# A nanobody against a Bacillaceae gamma-glutamylcyclotransferase family protein

A glutamate sat in a loop of the target, among two tyrosines and two leucines: a negative charge in largely hydrophobic company. It marked the site where a 116-residue nanobody was modelled against this gamma-glutamylcyclotransferase family protein from Bacillaceae. All the structures and binding effects described here were computed, and none was measured.

Target sequence: MSSKSQIQDKNMKSSLVFVYGTLRKGESNHHLLAGTNCVNERAWINGTLYDTGQGYPALSLTPFGSVYGEVYEVDDKLISKLDQLEGYQFGRERNLYEREMKKIMTNDGLVETYIYTVDHNPSLCIKRIECGDWVNRS

Starting nanobody: EVKLVESGGGLVQPGGSLRLSCAASGSTSGINYMGWYRQTPGKQRDLVADINSGGSTNYGDSVKGRFTISRDNTKNTVYLQMNSLKPEDTAVYYCYGLIAKPPSYWGQGTQVTVSS

This is the structural model for those sequences.
């Protein structure tokens, strides 16, 4: 009987995720990020932010506009939970959101993060949030 | 469309045990994770434990080894067995259900008090 690799006791395999909506600090789903490291409290990407009318925003990557968010360090277990929240499954024909890897702008330079977008699902793009900032959208 | 009802809270002495239940009703087929968060006054809700439909579990660091979450998919119910309770476990325990958008669902909360 062969033995596999030892149990890792540190977060050796982790990824960055850019969040721009209900996962942001103070928002309804932020509790899912409890205990994670917030790497950047203010980050942004070129794009257009929309209110879906269903209590959450949608991001379409466009060459103009700015969408503001936060960057968190997450492990594989948490990525799986976020995929469930965002309606994403690898290999599935249709997803609510798609998970992509993109370069995100920060005051400390560019960072590569996961991001959930709706570029191929324009039906969620109901009302533009002109300021690009879900938290400060008033 | 989804209703979560917690039960089983109460007053217990340190070292004691409690078992919480959370039953889901309504359009439950979309709930992938169910479990509990807990909250003390003035603080954020912290993960206690959750379990997905396939049985994979997550635990908060402070409860590992003392709490066990389980799920009965035929009853749409999750159970939290809380052993070796400490005064620090005193909180309101909220049942929680995660679905793909729209927003997740919360129960009304059940008080657990651990004191001599």
């Amino acid at each position: 009987m062969s033995s596999k690799s030892q149990i890792q006791d540190k977060n050796m395999k982790s990824s960055l995720v850019f969040v721009y909506g209900t996962l942001r600090k103070g928002e309804s789903n932020h509790h899912l990020l409890a205990g994670t490291n917030c790497v950047n409290e203010r980050a942004w990407i070129n794009g257009t932010l929309y209110d879906t009318g269903q209590g959450y925003p949608a991001l379409s990557l466009t060459p103009f506009g700015s969408v503001y968010g936060e960057v968190y360090e997450v492990d594989d277990k948490l990525i799986s939970k976020l995929d469930q929240l965002e309606g994403y499954q690898f290999g599935r024909e249709r997803n609510l959101y798609e998970r992509e890897m993109k370069k995100i702008m920060t005051n400390d330079g560019l960072v590569e993060t996961y991001i959930y977008t709706v570029d191929h699902n324009p039906s969620l793009c109901i009302k533009r949030i002109e300021c690009g900032d879900w938290v400060n959208r008033s | 469309e989804v209703k979560l009802v917690e039960s089983g809270g109460g007053l217990v002495q340190p070292g004691g045990s409690l078992r919480l239940s959370c039953a889901a009703s309504g359009s439950t087929s979309g709930i992938n994770y169910m479990g509990w968060y807990r909250q003390t006054p003035g603080k954020q809700r912290d993960l206690v434990a959750d379990i997905n439909s396939g049985g994979s579990t997550n635990y908060g660091d402070s409860v590992k080894g003392r709490f066990t979450i389980s799920r009965d998919n035929t009853k749409n119910t999750v159970y939290l067995q809380m052993n070796s309770l400490k005064p620090e476990d005193t909180a309101v325990y909220y049942c929680y259900g995660l679905i793909a958008k729209p927003p997740s669902y919360w129960g009304q909360g059940t008080q657990v008090t651990v004191s001599s």

Residues are numbered sequentially along each chain, without an antibody numbering scheme. The glutamate was target E86, and the nanobody's K101, in CDR3, formed a salt bridge with it. That lysine also lay against target Y56, L85, L96 and Y97, with a hydrogen bond to Y97 and a backbone-to-backbone one to L85. Nanobody N32, Y33, D50 and L98 met the target helix bearing K81 and Q84, while nanobody Y37, Y96 and W106 gathered around target H31.

Each round made swaps in the baseline, the best design up to that point.

## Round 1: N58H + K101M

With N58H + K101M, the nanobody was predicted to grip the target worse. No reliable pose emerged, so the new contacts were unknown. Its N58, in CDR2, had only brushed target K77 and K81, whereas K101 had been extensively engaged. Methionine keeps much of lysine's reach but cannot form the salt bridge to target E86, a plausible cost.

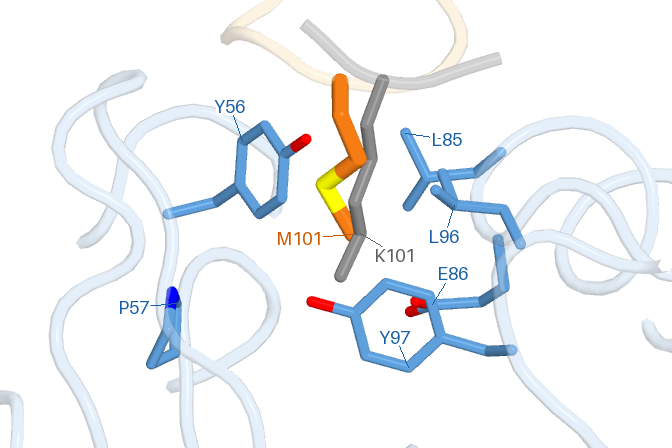
K101M beside target Y56, L85, E86 and Y97, with the old side chain gray, the new one orange and target residues blue. Each close-up shows one of several predicted models, with close polar atoms joined by dashes; the text follows the consensus of the predictions, so the two can differ.

## Round 2: N58L + K101I

The sequence containing N58L + K101I bound more loosely in the prediction, again without a dependable pose. Isoleucine is shorter than lysine, branched and uncharged, so it offered nothing to target E86's carboxylate or Y97's hydroxyl. Position 58 changed too, which left the blame uncertain.

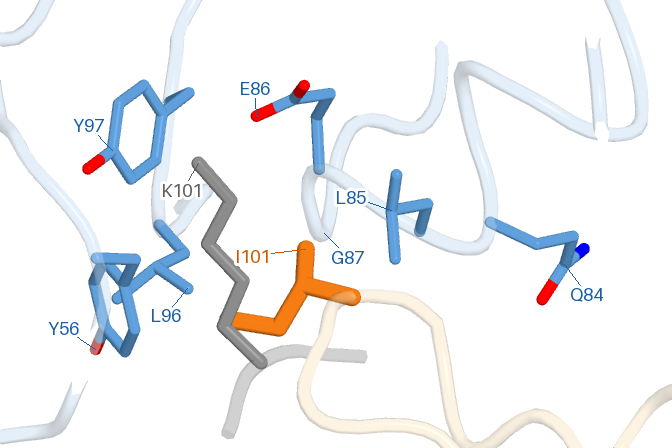
K101I, laid onto the baseline pose, near target Y56, E86 and Y97.

## Round 3: Y33W + Y96F

Versus the baseline, Y33W + Y96F was predicted to bind worse, and its placement was uncertain. The nanobody's Y33, in CDR1, had rested on target K81 and Q84, where tryptophan may have been too bulky. Its Y96, in CDR3, had touched target H31 and L32 and hydrogen-bonded to H31, which phenylalanine's side chain cannot do.

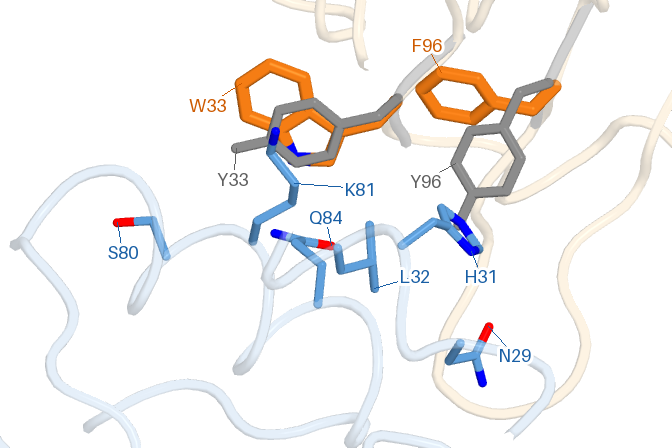
Y33W + Y96F, overlaid on the baseline pose, with target H31, L32, K81 and Q84.

## Round 4: N32S + Y33W

N32S + Y33W weakened the modelled grip and gave no trustworthy pose. Nanobody N32 had packed against target Q84 and hydrogen-bonded to it, a distance that the shorter serine might not span. Tryptophan at 33 had now figured in two setbacks, though never alone.

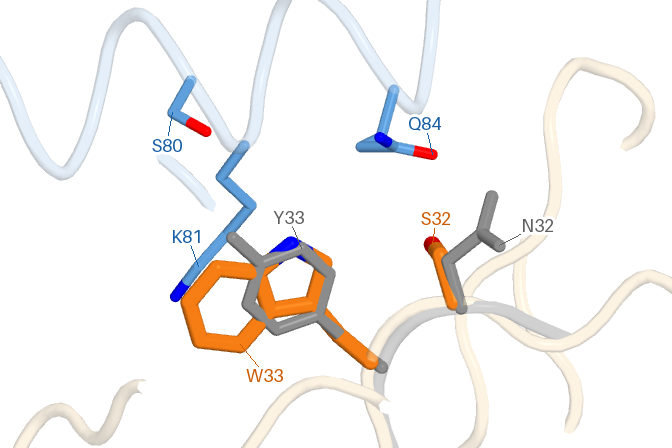
N32S + Y33W next to target S80, K81 and Q84.

## Round 5: Y96F + S104Y

The sequence carrying Y96F + S104Y was also expected to bind more loosely, and it could not be placed with confidence. The hydroxyl that had reached target H31 was again missing. Meanwhile a large ring replaced a CDR3 serine that had only grazed target N29 and L85, perhaps crowding that spot.

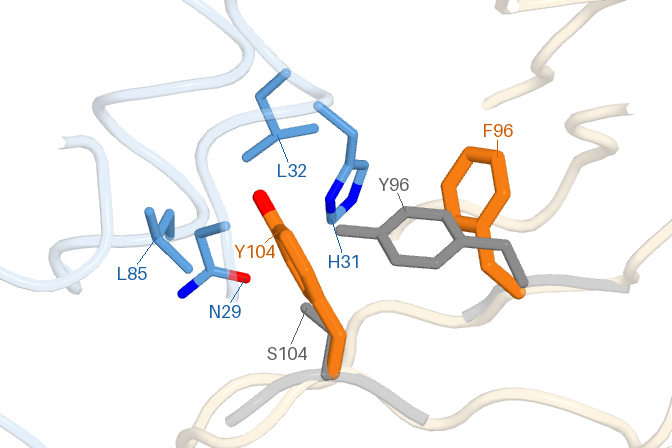
Y96F + S104Y, superposed on the baseline pose, near target N29, H31, L32 and L85.

## Round 6: K101F + S104G

Against the baseline, K101F + S104G came out worse in computed binding, with its pose unresolved. Phenylalanine might seem suited to the target's Y56 and Y97, but it leaves E86 without a charged partner. Glycine at 104 may also have made CDR3 floppier.

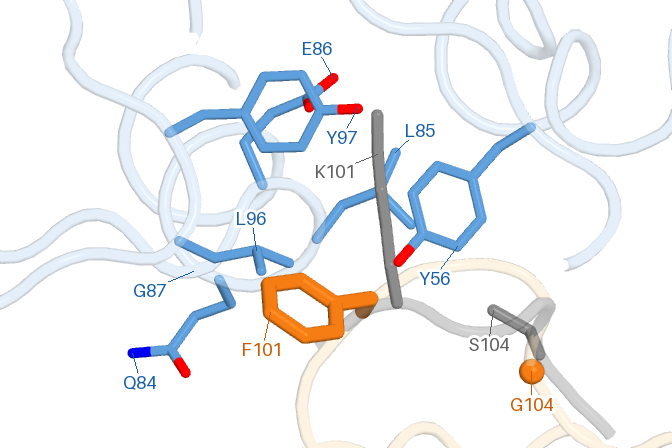
K101F + S104G, laid onto the baseline pose, with target Y56, L85, E86 and Y97.

## Round 7: I99R + P102L

With I99R + P102L, the nanobody was predicted to grip far better, and this became the baseline. The direct contacts of these CDR3 residues changed little: R99, like the isoleucine, scarcely reached target L85, and L102 lay on target Y56 as the proline had.

The surroundings shifted more. Nanobody Y37 gained a hydrogen bond to target H31's backbone, and K101 gained a backbone hydrogen bond to target N29. Nanobody L98 traded target L85 for L32, while N32 lost its packing on target Q84 and Y96 its hydrogen bond to target H31. Removing proline's constraint may have let the loop settle differently, but the two swaps could not be separated.

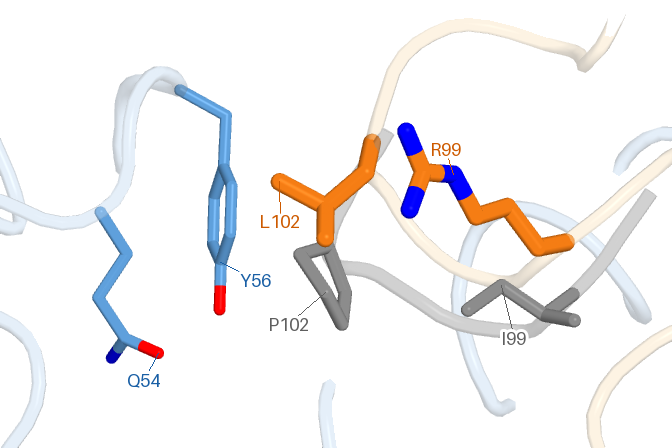
I99R + P102L with target Q54 and Y56.

## Round 8: D50E + L102Q

The sequence containing D50E + L102Q bound far more loosely in the prediction, with no credible pose. Nanobody D50, in CDR2, had formed a salt bridge with target K81, and glutamate's extra carbon could have misplaced the charge. Glutamine at 102 also offered a polar amide where leucine had covered target Y56's ring.

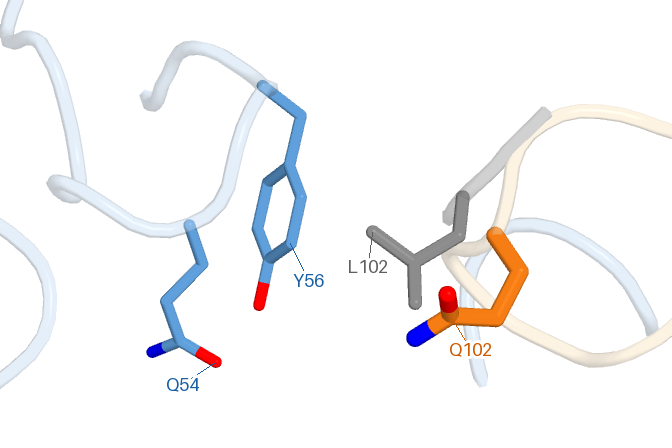
L102Q beside target Q54 and Y56.

## Round 9: S53I + L98M

Versus the baseline, S53I + L98M was predicted to bind better, and both swaps were kept. Position 53, in CDR2, had no stable contact with the target before or after. At 98, leucine had packed against target L32, while methionine reached K81, Q84 and L85 as well. Its longer, flexible chain probably fitted the space between those helical residues better, although an indirect contribution from I53 remained possible.

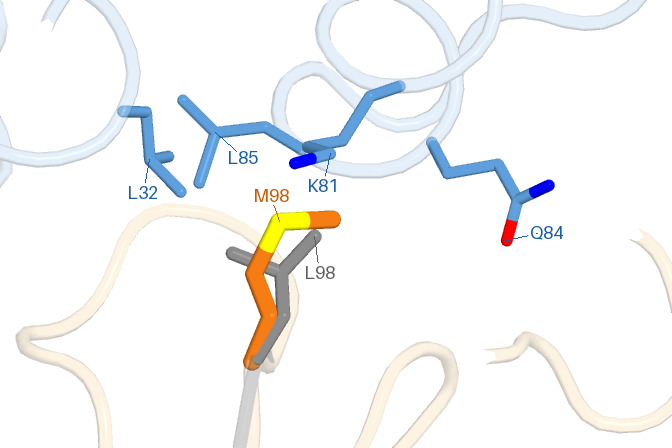
L98M among target L32, K81, Q84 and L85.

## Round 10: N58Y + R99S

With N58Y + R99S, the modelled grip was far worse. Neither position had much contact to lose: Y58 skimmed target K77, and S99 skimmed target L85. Yet nanobody K101 lost its backbone hydrogen bond to target N29, and L102 came off target Y56. Arginine may have been supporting the shape of CDR3, though the tyrosine could also have been responsible.

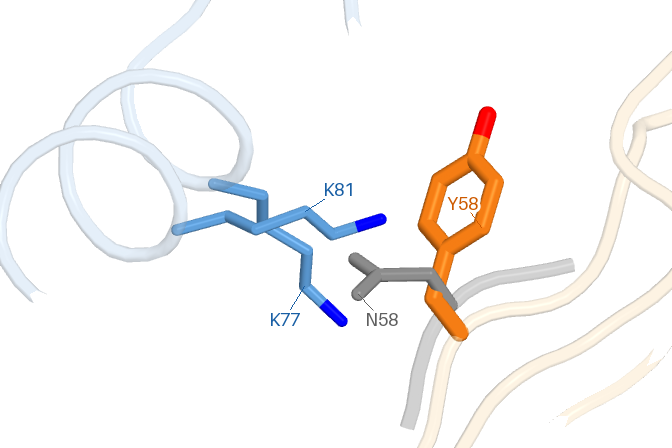
N58Y near target K77 and K81.

## Round 11: Y33Q + L102Y

The sequence bearing Y33Q + L102Y was expected to bind far more loosely, and no convincing pose was found. Glutamine removed the flat ring that had lain on target K81 and Q84. Tyrosine put a larger, stiffer group where leucine had met target Y56. Either could have disturbed the fit.

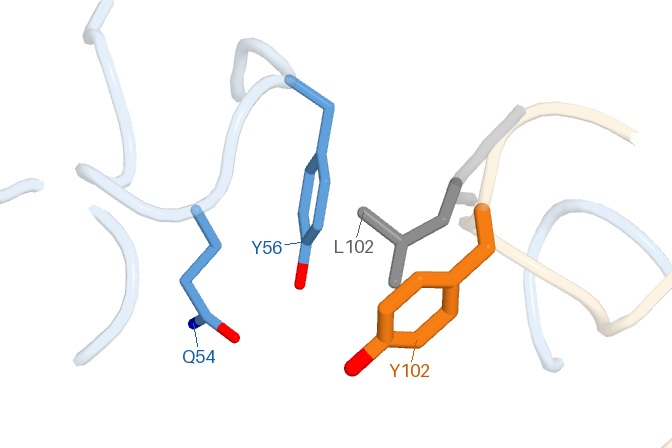
L102Y, overlaid on the baseline pose, beside target Q54 and Y56.

## Round 12: N32I + A100T

Compared with the baseline, N32I + A100T bound better in the model and was carried forward. Isoleucine packed against target Q84, and neighbouring nanobody Y33 gained a hydrogen bond to that same glutamine. In CDR3, alanine had lightly touched target Q84 and L85, and threonine extended that light touch to E86, G87 and L96. Both new residues are beta-branched and may have steadied their loops.

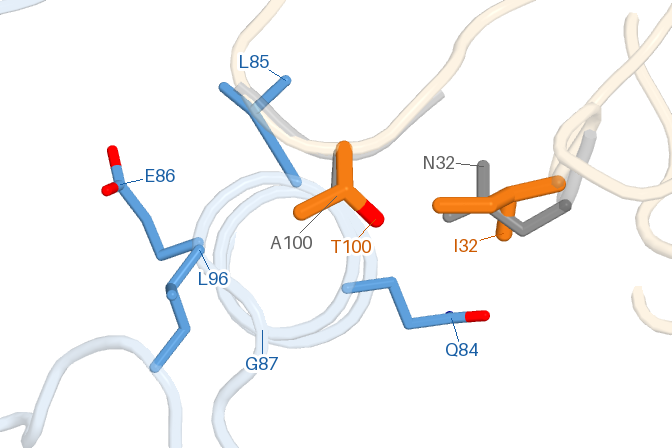
N32I + A100T with target Q84, L85, E86, G87 and L96.

## Round 13: K101L + L102Y

With K101L + L102Y, the nanobody was predicted to grip far worse. L101 retained the packing on target Y56, E86, L96 and Y97 and the backbone bond to L85, but lost the E86 salt bridge and the backbone bond to N29. Y102 stayed on target Y56 and added hydrogen bonds to target Q54 and N29. Nanobody N58, T100 and S104 gained hydrogen bonds too.

These additions did not rescue the design. The likeliest reading was that covering target E86 without balancing its charge was costly, although tyrosine at 102 had also accompanied an earlier decline.

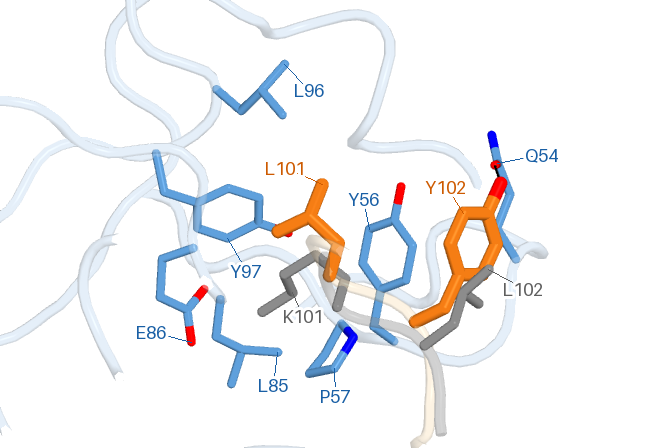
K101L + L102Y amid target Q54, Y56, E86 and Y97.

## Round 14: Y33D + Y96F

The sequence containing Y33D + Y96F bound far more loosely in the prediction. D33 made a salt bridge with target K81 but gave up tyrosine's packing on K81 and Q84 and its hydrogen bond to Q84. F96 no longer held target H31, nanobody M98 slipped off target L85, and nanobody K64 came close to the like charge of target K77. The new ion pair apparently could not repay those losses.

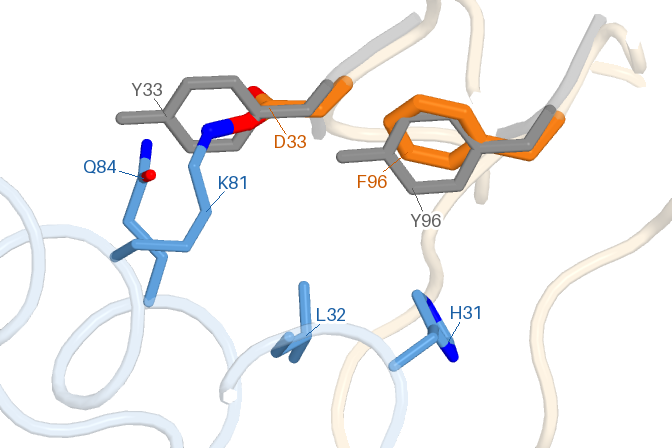
Y33D + Y96F with target H31, L32, K81 and Q84.

## Round 15: N58G + P103D

Versus the baseline, N58G + P103D was far worse in predicted binding and lacked a reliable pose. Nanobody P103 had rested against target S28, and aspartate replaced its rigid ring with a charge. Glycine could have loosened CDR2, though N58's faint contacts offered little explanation.

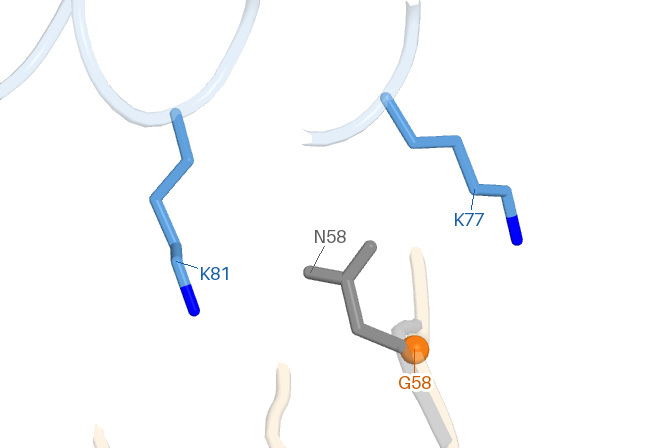
N58G, laid onto the baseline pose, near target K77 and K81.

## Round 16: I32L + Y33K

I32L + Y33K made the computed grip far worse and left the pose uncertain. Leucine changed the shape of the side chain that had met target Q84. Lysine at 33 removed the ring and would have brought a positive charge toward target K81, probably the harsher change.

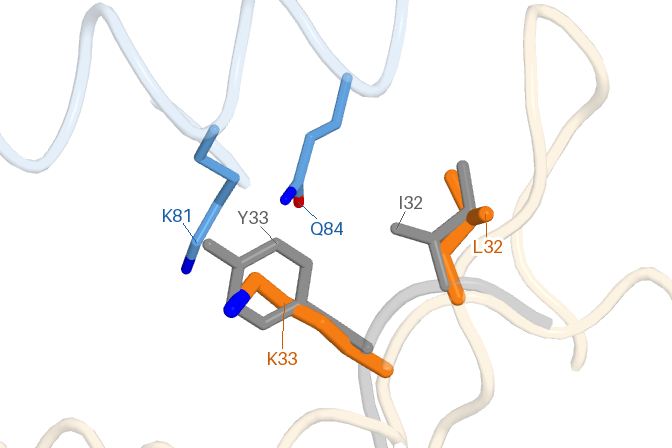
I32L + Y33K beside target K81 and Q84.

## Round 17: M98L + T100A

The sequence with M98L + T100A, which restored two starting residues, was predicted to bind far more loosely. L98 kept target L32 and K81 but lost Q84 and L85, and A100 no longer brushed target E86, G87 or L96. Nanobody Y96 also lost its packing on target H31. This supported the value of methionine's reach, without separating it from threonine's contribution.

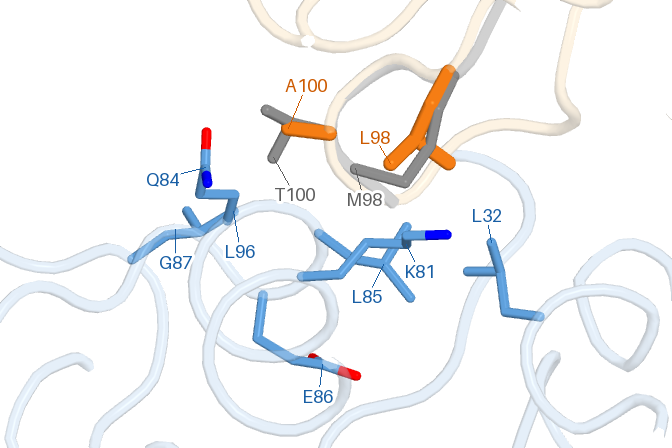
M98L + T100A with target L32, K81, Q84, L85 and E86.

## Round 18: M98Y + K101L

Relative to the baseline, M98Y + K101L was expected to bind far worse, and no dependable pose emerged. A rigid ring may not have fitted where methionine had threaded between target L32 and L85, and leucine again removed the charge facing target E86.

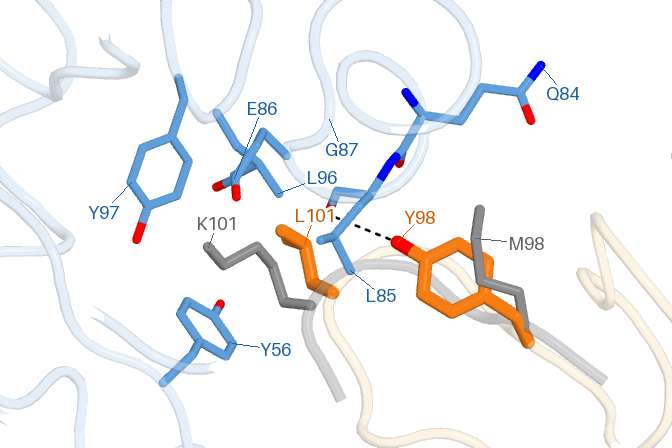
M98Y + K101L near target Y56, Q84, L85, E86 and Y97.

## What this target wants from a binder

The best design was the one from round 12, carrying N32I + S53I + L98M + I99R + A100T + P102L. It was predicted to bind far better than the start, with a confidently modelled interface.

Final nanobody: EVKLVESGGGLVQPGGSLRLSCAASGSTSGIIYMGWYRQTPGKQRDLVADINIGGSTNYGDSVKGRFTISRDNTKNTVYLQMNSLKPEDTAVYYCYGMRTKLPSYWGQGTQVTVSS

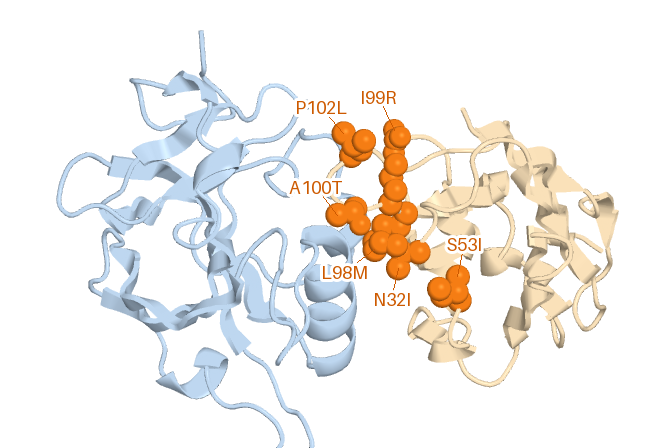
The final complex, with the target pale blue, the nanobody pale orange and side chains that differ from the start as orange spheres.

Because swaps always came in pairs, the preference at any one position was an inference. The predictions favored lysine at nanobody 101, with its chain against target Y56, L96 and Y97 and its charge on E86. Along the target's K81 to L85 stretch, they favored a flexible methionine at 98, tyrosine at 33 for both packing and hydrogen bonding, isoleucine at 32, and aspartate at 50 opposite K81.

They also favored leucine at 102 on target Y56 and proline at 103 on target S28, with R99 and T100 perhaps shaping the loop. Target H31 was held by nanobody Y37, Y96 and W106 and a hydrogen bond from S104, while nanobody T57 made a backbone hydrogen bond to target K77.

The predictions disfavored designs with a hydrophobic residue at 101, a replacement for tyrosine at 33, phenylalanine at 96, or glutamine or tyrosine at 102. Every design that altered N58 also fared worse, despite its slight contacts. New hydrogen bonds or a new salt bridge did not improve predicted binding when they came at the expense of the pairing with target E86 or the packing on K81 and Q84.